User: The target is the small subunit of NAD(P)H nitrite reductase from Bacillales.

Target sequence: MLQTKEKIKVMRAEDLPIQIGKEVQMKDMSIALFRLSNGDIRAVENRCPHKNGPLAEGIVSGEFVFCPLHDWKISLLTGEVQKPDDGCIQTYEVEVIDGDIYIYM

Starting minibinder: GPEELAAFVRRLAELIEQLVRPFPGLARALAREFERRVAARGITDDEELVEMYFEFKREVMRIAERLKQ

Co-folded model of the target and the binder:
């Protein structure tokens, strides 16, 4: 019954292009939102752990985004940086309700 | 769809141009070569396209490094 996360409406799902990331600016943080080629919608922190590259501007392929600064490959499913690099980023739960995308934070 | 793939190819070609921007003739030629290779191979799979992009980028980066010397 007690909710520990806020549910935030961000945009229409039909307005999110496949494989092109969208920055969602919150008060305290920047989130990168992606629609993958299989239709899945993923939300991650919009900051590469290496040099804070804007992941929303990165190339997307499969479940991965490549940071535009140094091509670090990061899973949008787990937030884990792929070898040979190291690190992780925060991921956020996403839900589509009546065609609207919500992020839980 | 085909429009989305074409837009993605153009975006990748623009990124290639940026790698050698001080040399605009070369930049355009390399971007056209990338597009030609995509067309010649009939790539319709985005994962294969991205693999090809990074292989091509590695070639371009070697050229760019020599030009800085």
């Amino acid at each position: 019954m007690l909710q520990t996360k806020e549910k935030i409406k961000v945009m229409r799902a039909e307005d999110l292009p496949i494989q092109i990331g969208k920055e969602v600016q919150m008060k305290d943080m920047s989130i990168a939102l992606f629609r993958l080629s299989n239709g899945d919608i993923r939300a991650v922190e919009n900051r590469c752990p290496h040099k804070n590259g804007p992941l929303a501007e990165g190339i997307v392929s499969g479940e991965f985004v490549f940071c535009p600064l140094h091509d670090w490959k990061i899973s949008l499913l787990t937030g884990e940086v792929q070898k040979p690099d190291d690190g992780c980023i925060q991921t956020y739960e996403v839900e589509v309700i009546d065609g609207d995308i919500y992020i839980y934070m | 769809g085909p429009e989305e793939l074409a837009a993605f190819v153009r975006r990748l070609a623009e990124l290639i141009e940026q790698l050698v921007r001080p040399f605009p003739g070369l930049a355009r030629a390399l971007a056209r070569e990338f597009e030609r290779r995509v067309a010649a191979r009939g790539i319709t799979d985005d994962e294969e396209l991205v693999e090809m992009y990074f292989e091509f980028k590695r070639e371009v980066m070697r050229i760019a490094e020599r030009l800085k010397q």

Advisor: Every structure and every verdict on binding here comes from computation, not from experiment.

User: What happens with valine in place of Phe8 and glutamine in place of Tyr53 in the binder?

Advisor: Predicted affinity falls. In the reference, the best design so far, Phe8 on helix 1 rests against target Gln19 and Ile59, and Tyr53 on helix 3 also meets Ile59. The mutant has no reliable pose, perhaps because removing both rings leaves that greasy strand residue poorly covered.

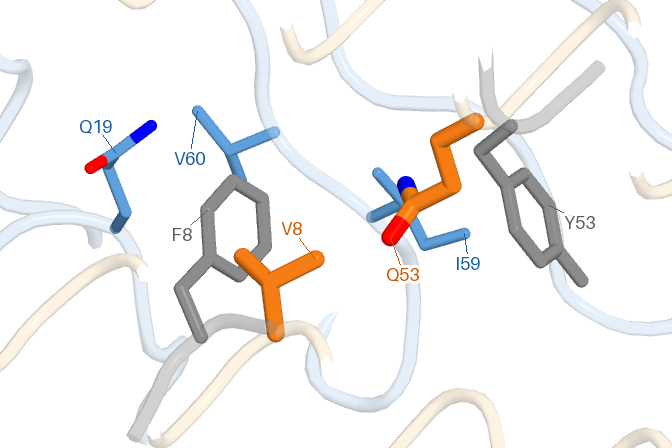
Valine for Phe8 and glutamine for Tyr53, overlaid on the reference pose near target Gln19 and Ile59, with old side chains gray, new ones orange and target residues blue. In every panel, a dashed line is a polar contact in that particular model; some don't hold up in repeat predictions, and the text doesn't count them.

User: And tyrosine in place of Phe8, with glutamate in place of Leu12?

Advisor: This mutant scores below the reference. Both original side chains make nonpolar contact with target Ile59. The model cannot place the mutant with certainty, but a carboxylate and a hydroxyl could be costly to bury there.

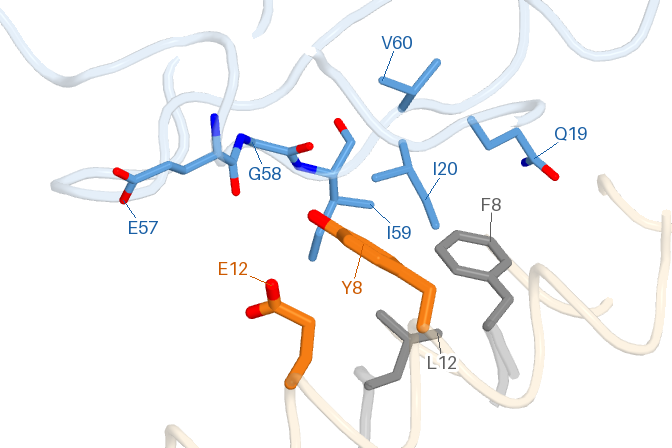
Tyrosine for Phe8 and glutamate for Leu12, overlaid on the reference pose near target Gln19 and Ile59.

User: What about serine in place of Asp46 and tyrosine in place of Phe54?

Advisor: The pair brings a predicted loss. On helix 3, Asp46 hydrogen-bonds to target Gln19, while Phe54 lies against target Phe66 and Asp71. Serine may be too short to keep that bond, though an uncertain pose leaves either mutation suspect.

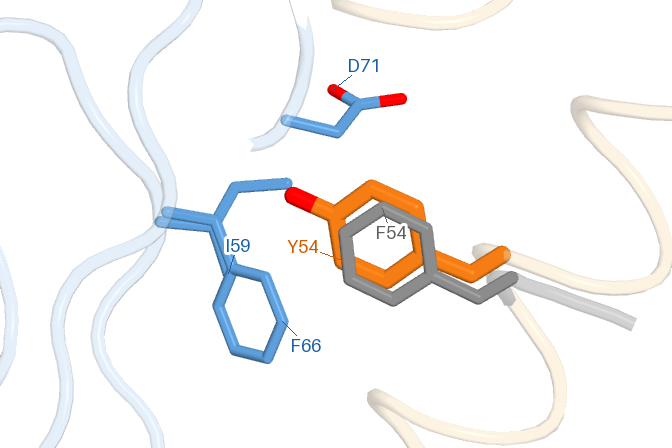
Tyrosine for Phe54, beside target Ile59, Phe66 and Asp71.

User: Suppose valine in place of Phe8 comes with phenylalanine in place of Arg11.

Advisor: Predicted affinity falls sharply, and no dependable pose emerges. Arg11 donates a hydrogen bond to the backbone of target Glu57, which a phenylalanine side chain cannot do. Valine also offers less surface to target Gln19 and Ile59, so both changes may contribute.

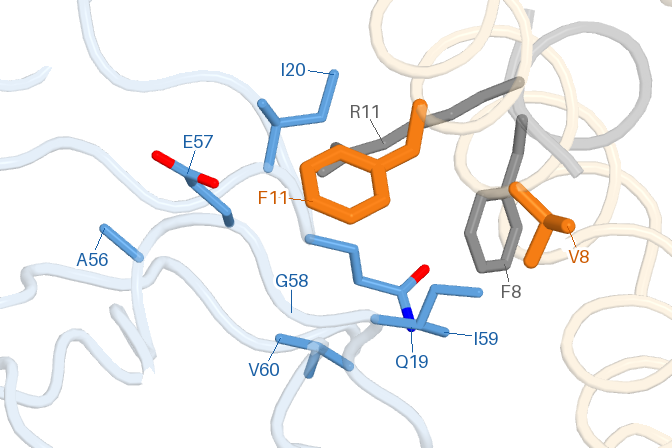
Phenylalanine for Arg11 and valine for Phe8, near target Gln19, Glu57 and Ile59.

User: How do alanine in place of Leu15 and histidine in place of Tyr53 fare?

Advisor: The mutant ranks about level, so the reference stays. Ala15 only grazes target Ile59, which Leu15 leans on, while His53 keeps a ring against it. Binder Val50 also loses touch with target Ile59 and Ser61. The contacts do not explain why these losses cost so little.

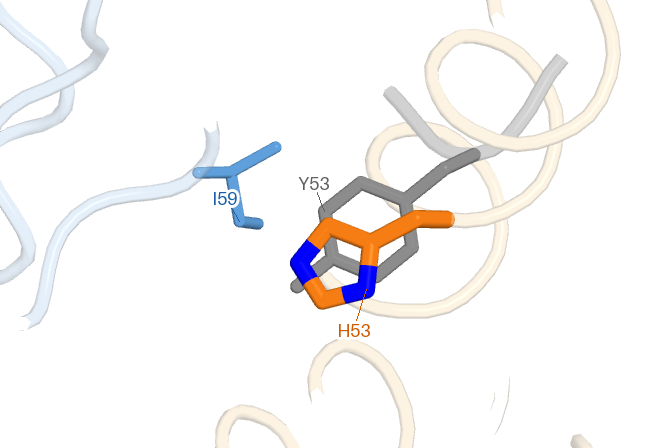
Histidine for Tyr53, next to target Ile59.

User: What do threonine in place of Asp46 and methionine in place of Val50 do?

Advisor: They make the design less likely to bind, by the model. Val50 sits against target Ile59, Ser61 and Phe66, where the longer methionine may crowd the strands. Threonine might also miss the bond Asp46 makes to target Gln19. With the placement unresolved, both are guesses.

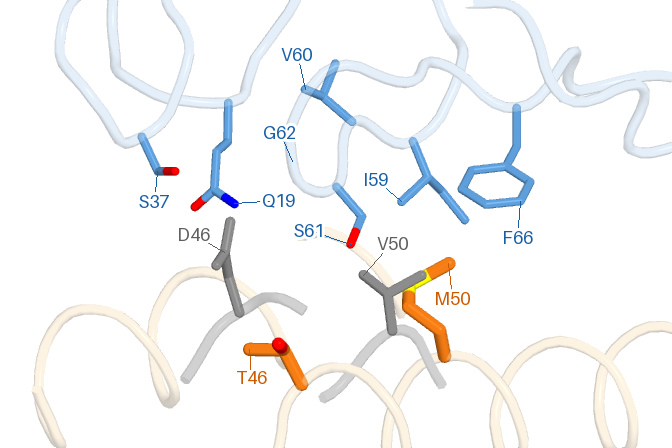
Methionine for Val50 and threonine for Asp46, near target Gln19, Ile59, Ser61 and Phe66.

User: What about tyrosine in place of Arg11 and histidine in place of Leu15?

Advisor: Predicted affinity rises greatly, and this mutant becomes the reference. Tyr11 keeps the hydrogen bond to the backbone of target Glu57, adds one to the Gly58 backbone and lays its ring against Ile20. His15 retains the contact with target Ile59 and also bonds to the Glu57 backbone. Binder Phe8 loses its contact with Ile59.

Rings bearing polar groups probably suit this loop because they can cover nonpolar surface while satisfying exposed backbone. The credit belongs to the pair.

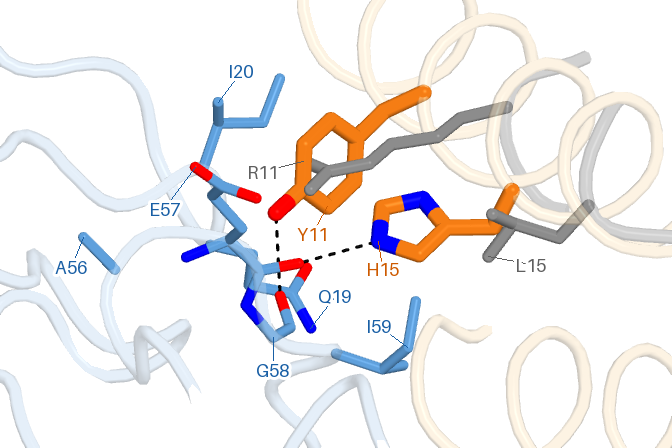
Tyrosine for Arg11 and histidine for Leu15, with target Ile20, Glu57, Gly58 and Ile59.

User: From there, what of tyrosine in place of His15 and threonine in place of Glu47?

Advisor: The mutant ranks far lower and lacks a trustworthy pose. Glu47 only brushes target Ser61 and Gly62, whereas His15 engages Glu57 and Ile59. That makes position 15 the likelier cause: tyrosine may be too long to form the same backbone bond.

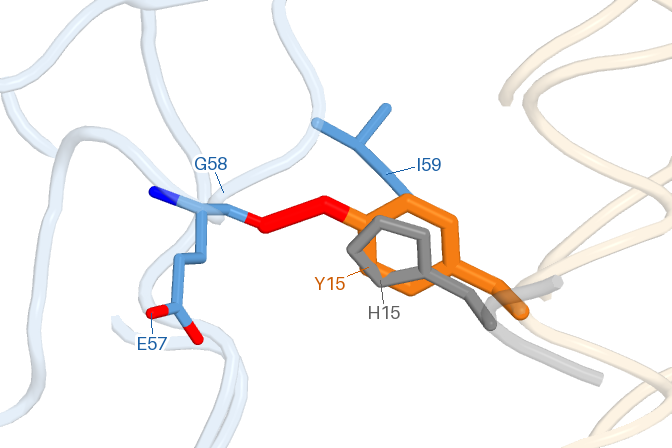
Tyrosine for His15, near target Glu57, Gly58 and Ile59.

User: And serine in place of Phe8, with asparagine in place of Lys57?

Advisor: That gives a large predicted loss. Phe8 covers target Gln19, and binder Lys57 forms a salt bridge with target Asp71. The mutant's position is uncertain, but serine lacks the bulk for the first role and asparagine the charge for the second.

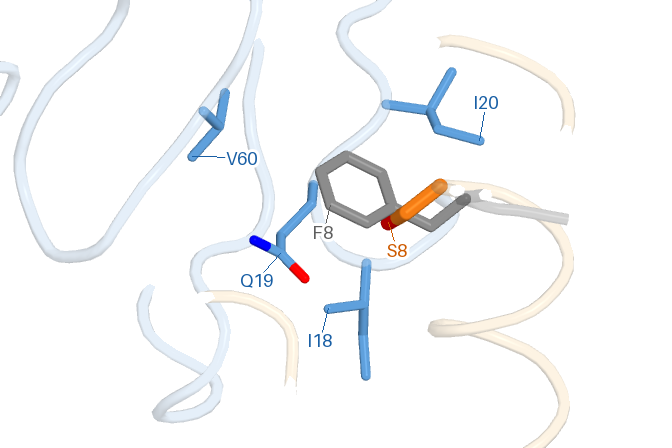
Serine for Phe8, overlaid on the reference pose near target Gln19 and Ile20.

User: How about glutamate in place of Ala7 and leucine in place of Phe8?

Advisor: It scores far below the reference. Glu7 reaches target Pro17 and Ile20, where alanine only skims Ile20, and Leu8 still meets Gln19. However, binder Asp46 loses its hydrogen bond to Gln19. That loss, or a charge beside nonpolar residues, may outweigh the added contact.

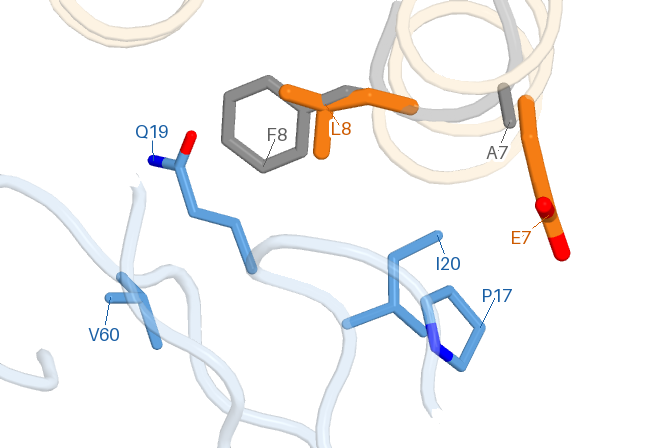
Leucine for Phe8 and glutamate for Ala7, with target Pro17, Gln19 and Ile20.

User: What follows from histidine in place of Phe8 and arginine in place of Asp46?

Advisor: By the model, binding becomes much less likely, with no settled pose. Both original residues touch target Gln19, and in this reference Asp46 hydrogen-bonds to both Gln19 and Ser37. Arginine swaps a short acceptor for a long, positive donor, which plausibly disrupts that arrangement.

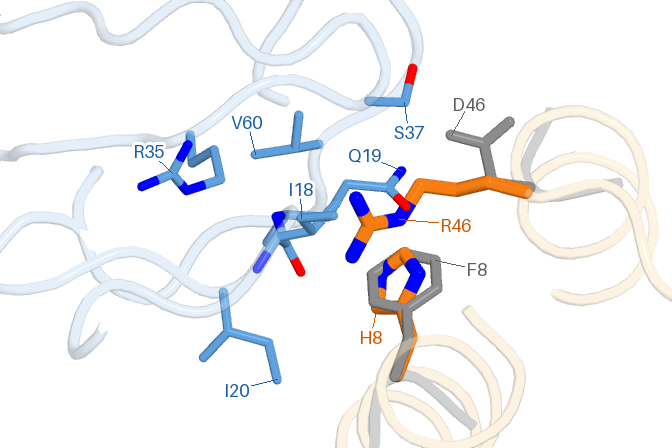
Arginine for Asp46 and histidine for Phe8, overlaid on the reference pose near target Gln19, Arg35 and Ser37.

User: What about tyrosine in place of Glu4 and phenylalanine in place of Ala7?

Advisor: Predicted affinity drops steeply. Near the start of helix 1, Glu4 rests on target Ile18 and Ala7 sits at the edge of Ile20. Aromatic rings might seem suited to isoleucines, yet the model finds no convincing placement; the contacts do not say why.

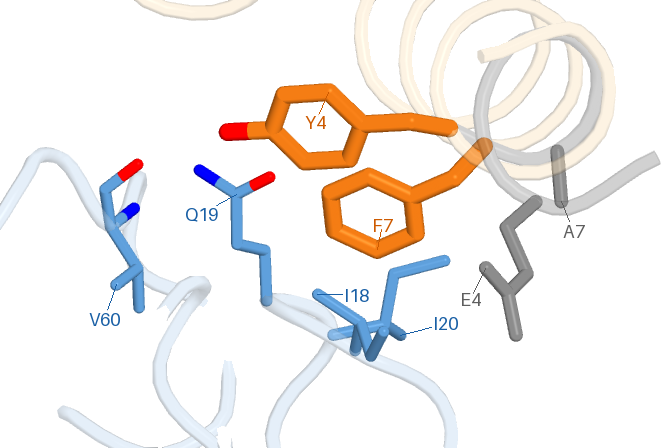
Tyrosine for Glu4 and phenylalanine for Ala7, overlaid on the reference pose near target Ile18 and Ile20.

User: And phenylalanine in place of Tyr11, with valine in place of Phe54?

Advisor: The predicted loss is large, and the pose is unreliable. Phenylalanine lacks the hydroxyl that presumably links Tyr11 to the backbone of target Glu57 and Gly58. Valine, meanwhile, removes the ring facing target Phe66 and Asp71. Either could be responsible.

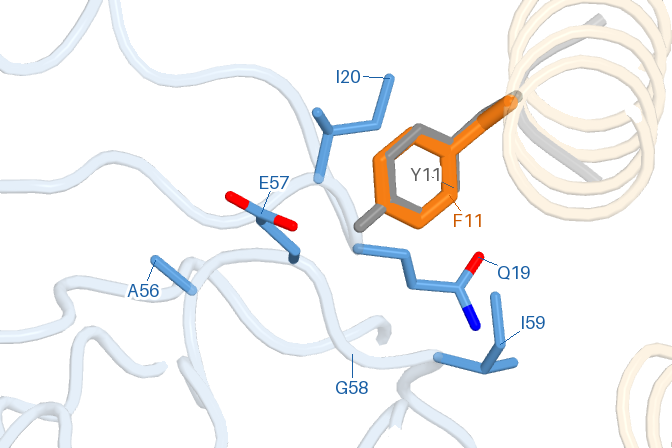
Phenylalanine for Tyr11, near target Ile20, Glu57 and Gly58.

User: What happens with arginine in place of both Ala7 and Gln18?

Advisor: This mutant ranks higher and is carried forward as the reference. Arg7 lies against target Ile20, which alanine hardly reaches, probably using the nonpolar stem of its side chain. Binder position 18 has no lasting target contact before or after. The new packing is the visible change, but Arg18 could contribute through charge or helix stability.

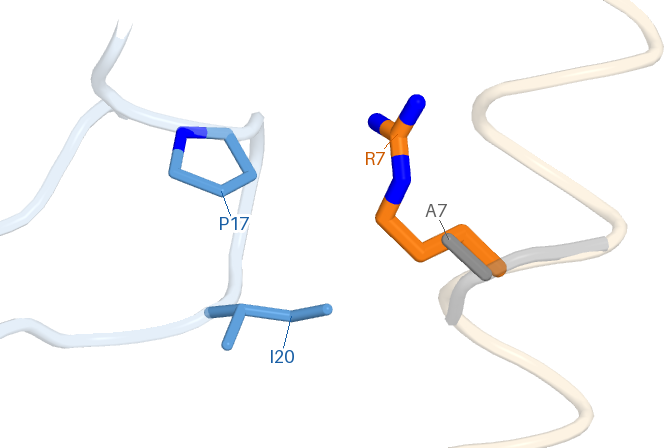
Arginine for Ala7, beside target Pro17 and Ile20.

User: How do valine in place of Glu47 and threonine in place of Val50 compare?

Advisor: They score below the new reference. Thr50 keeps valine's contacts with target Ile59 and Ser61 and adds a hydrogen bond to Ser61. Val47 still grazes Ser61 but no longer Gly62. The new bond may not repay putting a polar group beside Ile59, or the lost glutamate may matter.

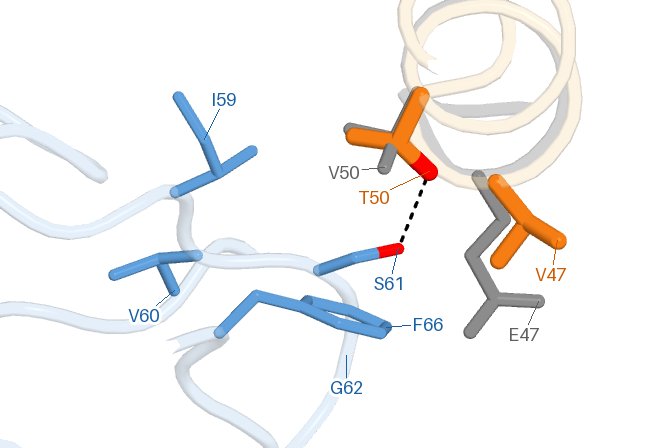
Threonine for Val50 and valine for Glu47, with target Ile59, Ser61 and Gly62.

User: What if we put alanine in place of Arg7 and leucine in place of His15?

Advisor: Predicted affinity falls a long way. Ala7 retreats to a faint contact with target Ile20. Leu15 still meets target Ile59 but cannot bond to the Glu57 backbone. Binder Arg18 gains a salt bridge with Glu57, which evidently does not compensate. The size of the drop suggests that histidine's bond matters alongside arginine's packing.

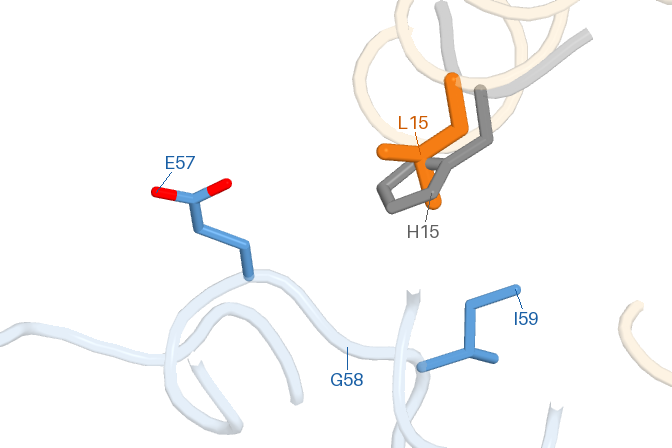
Leucine for His15, near target Glu57, Gly58 and Ile59.

User: And tryptophan in place of Arg7, with phenylalanine in place of Tyr11?

Advisor: The mutant ranks much lower. Trp7 keeps the contact with target Ile20, and Phe11 sits against Ile20, Gly58 and Ile59, but the hydrogen bonds from position 11 to the Glu57 and Gly58 backbone are gone. With packing preserved, the missing hydroxyl is a likely cause, although tryptophan may share the blame.

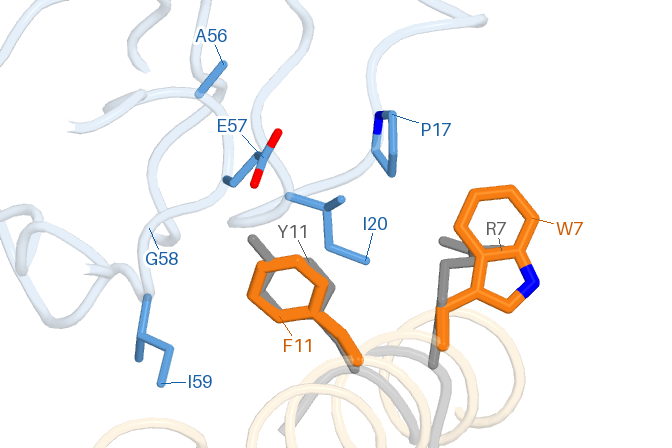
Phenylalanine for Tyr11 and tryptophan for Arg7, with target Ile20, Glu57, Gly58 and Ile59.

User: What about alanine in place of Val50 and asparagine in place of Lys57?

Advisor: The design is far less likely to bind, by the model, and its position is left in doubt. Alanine probably opens a gap where Val50 meets target Ile59 and Ser61, while neutral asparagine cannot preserve the salt bridge to target Asp71.

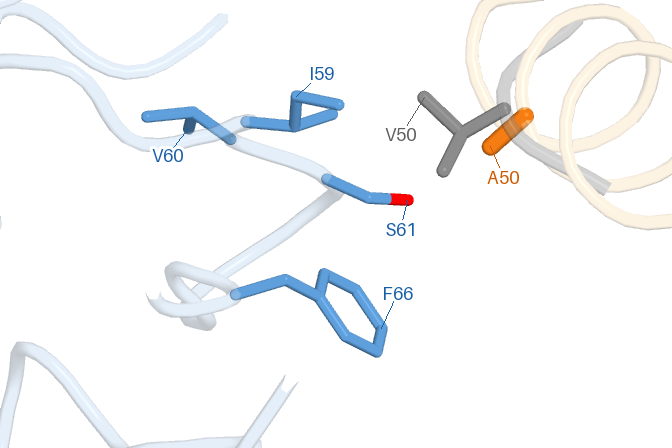
Alanine for Val50, overlaid on the reference pose near target Ile59, Ser61 and Phe66.

User: And tyrosine in place of Phe54, with threonine in place of Lys57?

Advisor: There is a large predicted loss, and the binder shifts. Tyr54 keeps the contacts with target Phe66 and Asp71, adds Ile59, Cys67 and Pro68, and hydrogen-bonds to the backbone of Ile59 and Phe66. Thr57 makes no stable contact, so the salt bridge disappears.

On helix 1, Arg7 leaves target Ile20, Phe8 moves from Gln19 to Ile59 and Ser61, and Tyr11 trades its backbone bond to Glu57 for one to Gln19. The local gains seem to come at the expense of the wider fit.

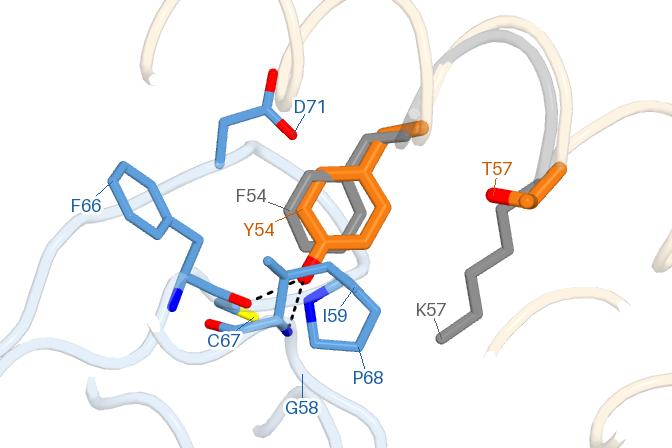
Tyrosine for Phe54 and threonine for Lys57, with the old binder overlaid on the new pose near target Ile59, Phe66 and Asp71.

User: Which design comes out best, and what does this target want?

Advisor: The best carries Arg7, Tyr11, His15 and Arg18. It ranks far above the start, and its interface is predicted with confidence.

Final sequence: GPEELARFVRYLAEHIERLVRPFPGLARALAREFERRVAARGITDDEELVEMYFEFKREVMRIAERLKQ

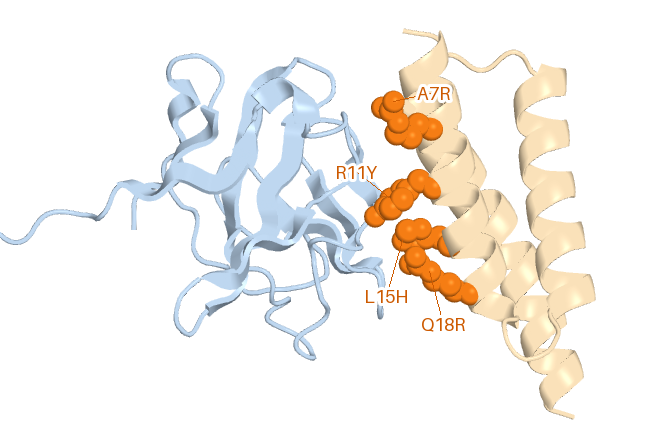
The final complex, with the target pale blue, the binder pale orange and side chains that differ from the start as orange spheres.

The predictions favor nonpolar cover for target Ile59, supplied by binder Leu12, His15, Val50 and Tyr53, with hydrogen bonds to the neighboring loop backbone. Tyr11 and His15 fill that second role, combining a ring with a polar group. Around them, the favored design has a long arginine at position 7 against target Ile20, Phe8 against Gln19, and a short acceptor, Asp46, for Gln19 and Ser37. Further along helix 3, Phe54 meets target Phe66 and positive Lys57 pairs with Asp71.

Because the mutations come in pairs, individual preferences remain inferences. Still, the predictions argue against purely nonpolar residues at 11 and 15, replacing Phe8 or Asp46, changing the size or polarity of Val50, and removing the charge at 57. They also disfavor extra contacts gained at the cost of established hydrogen bonds or the salt bridge.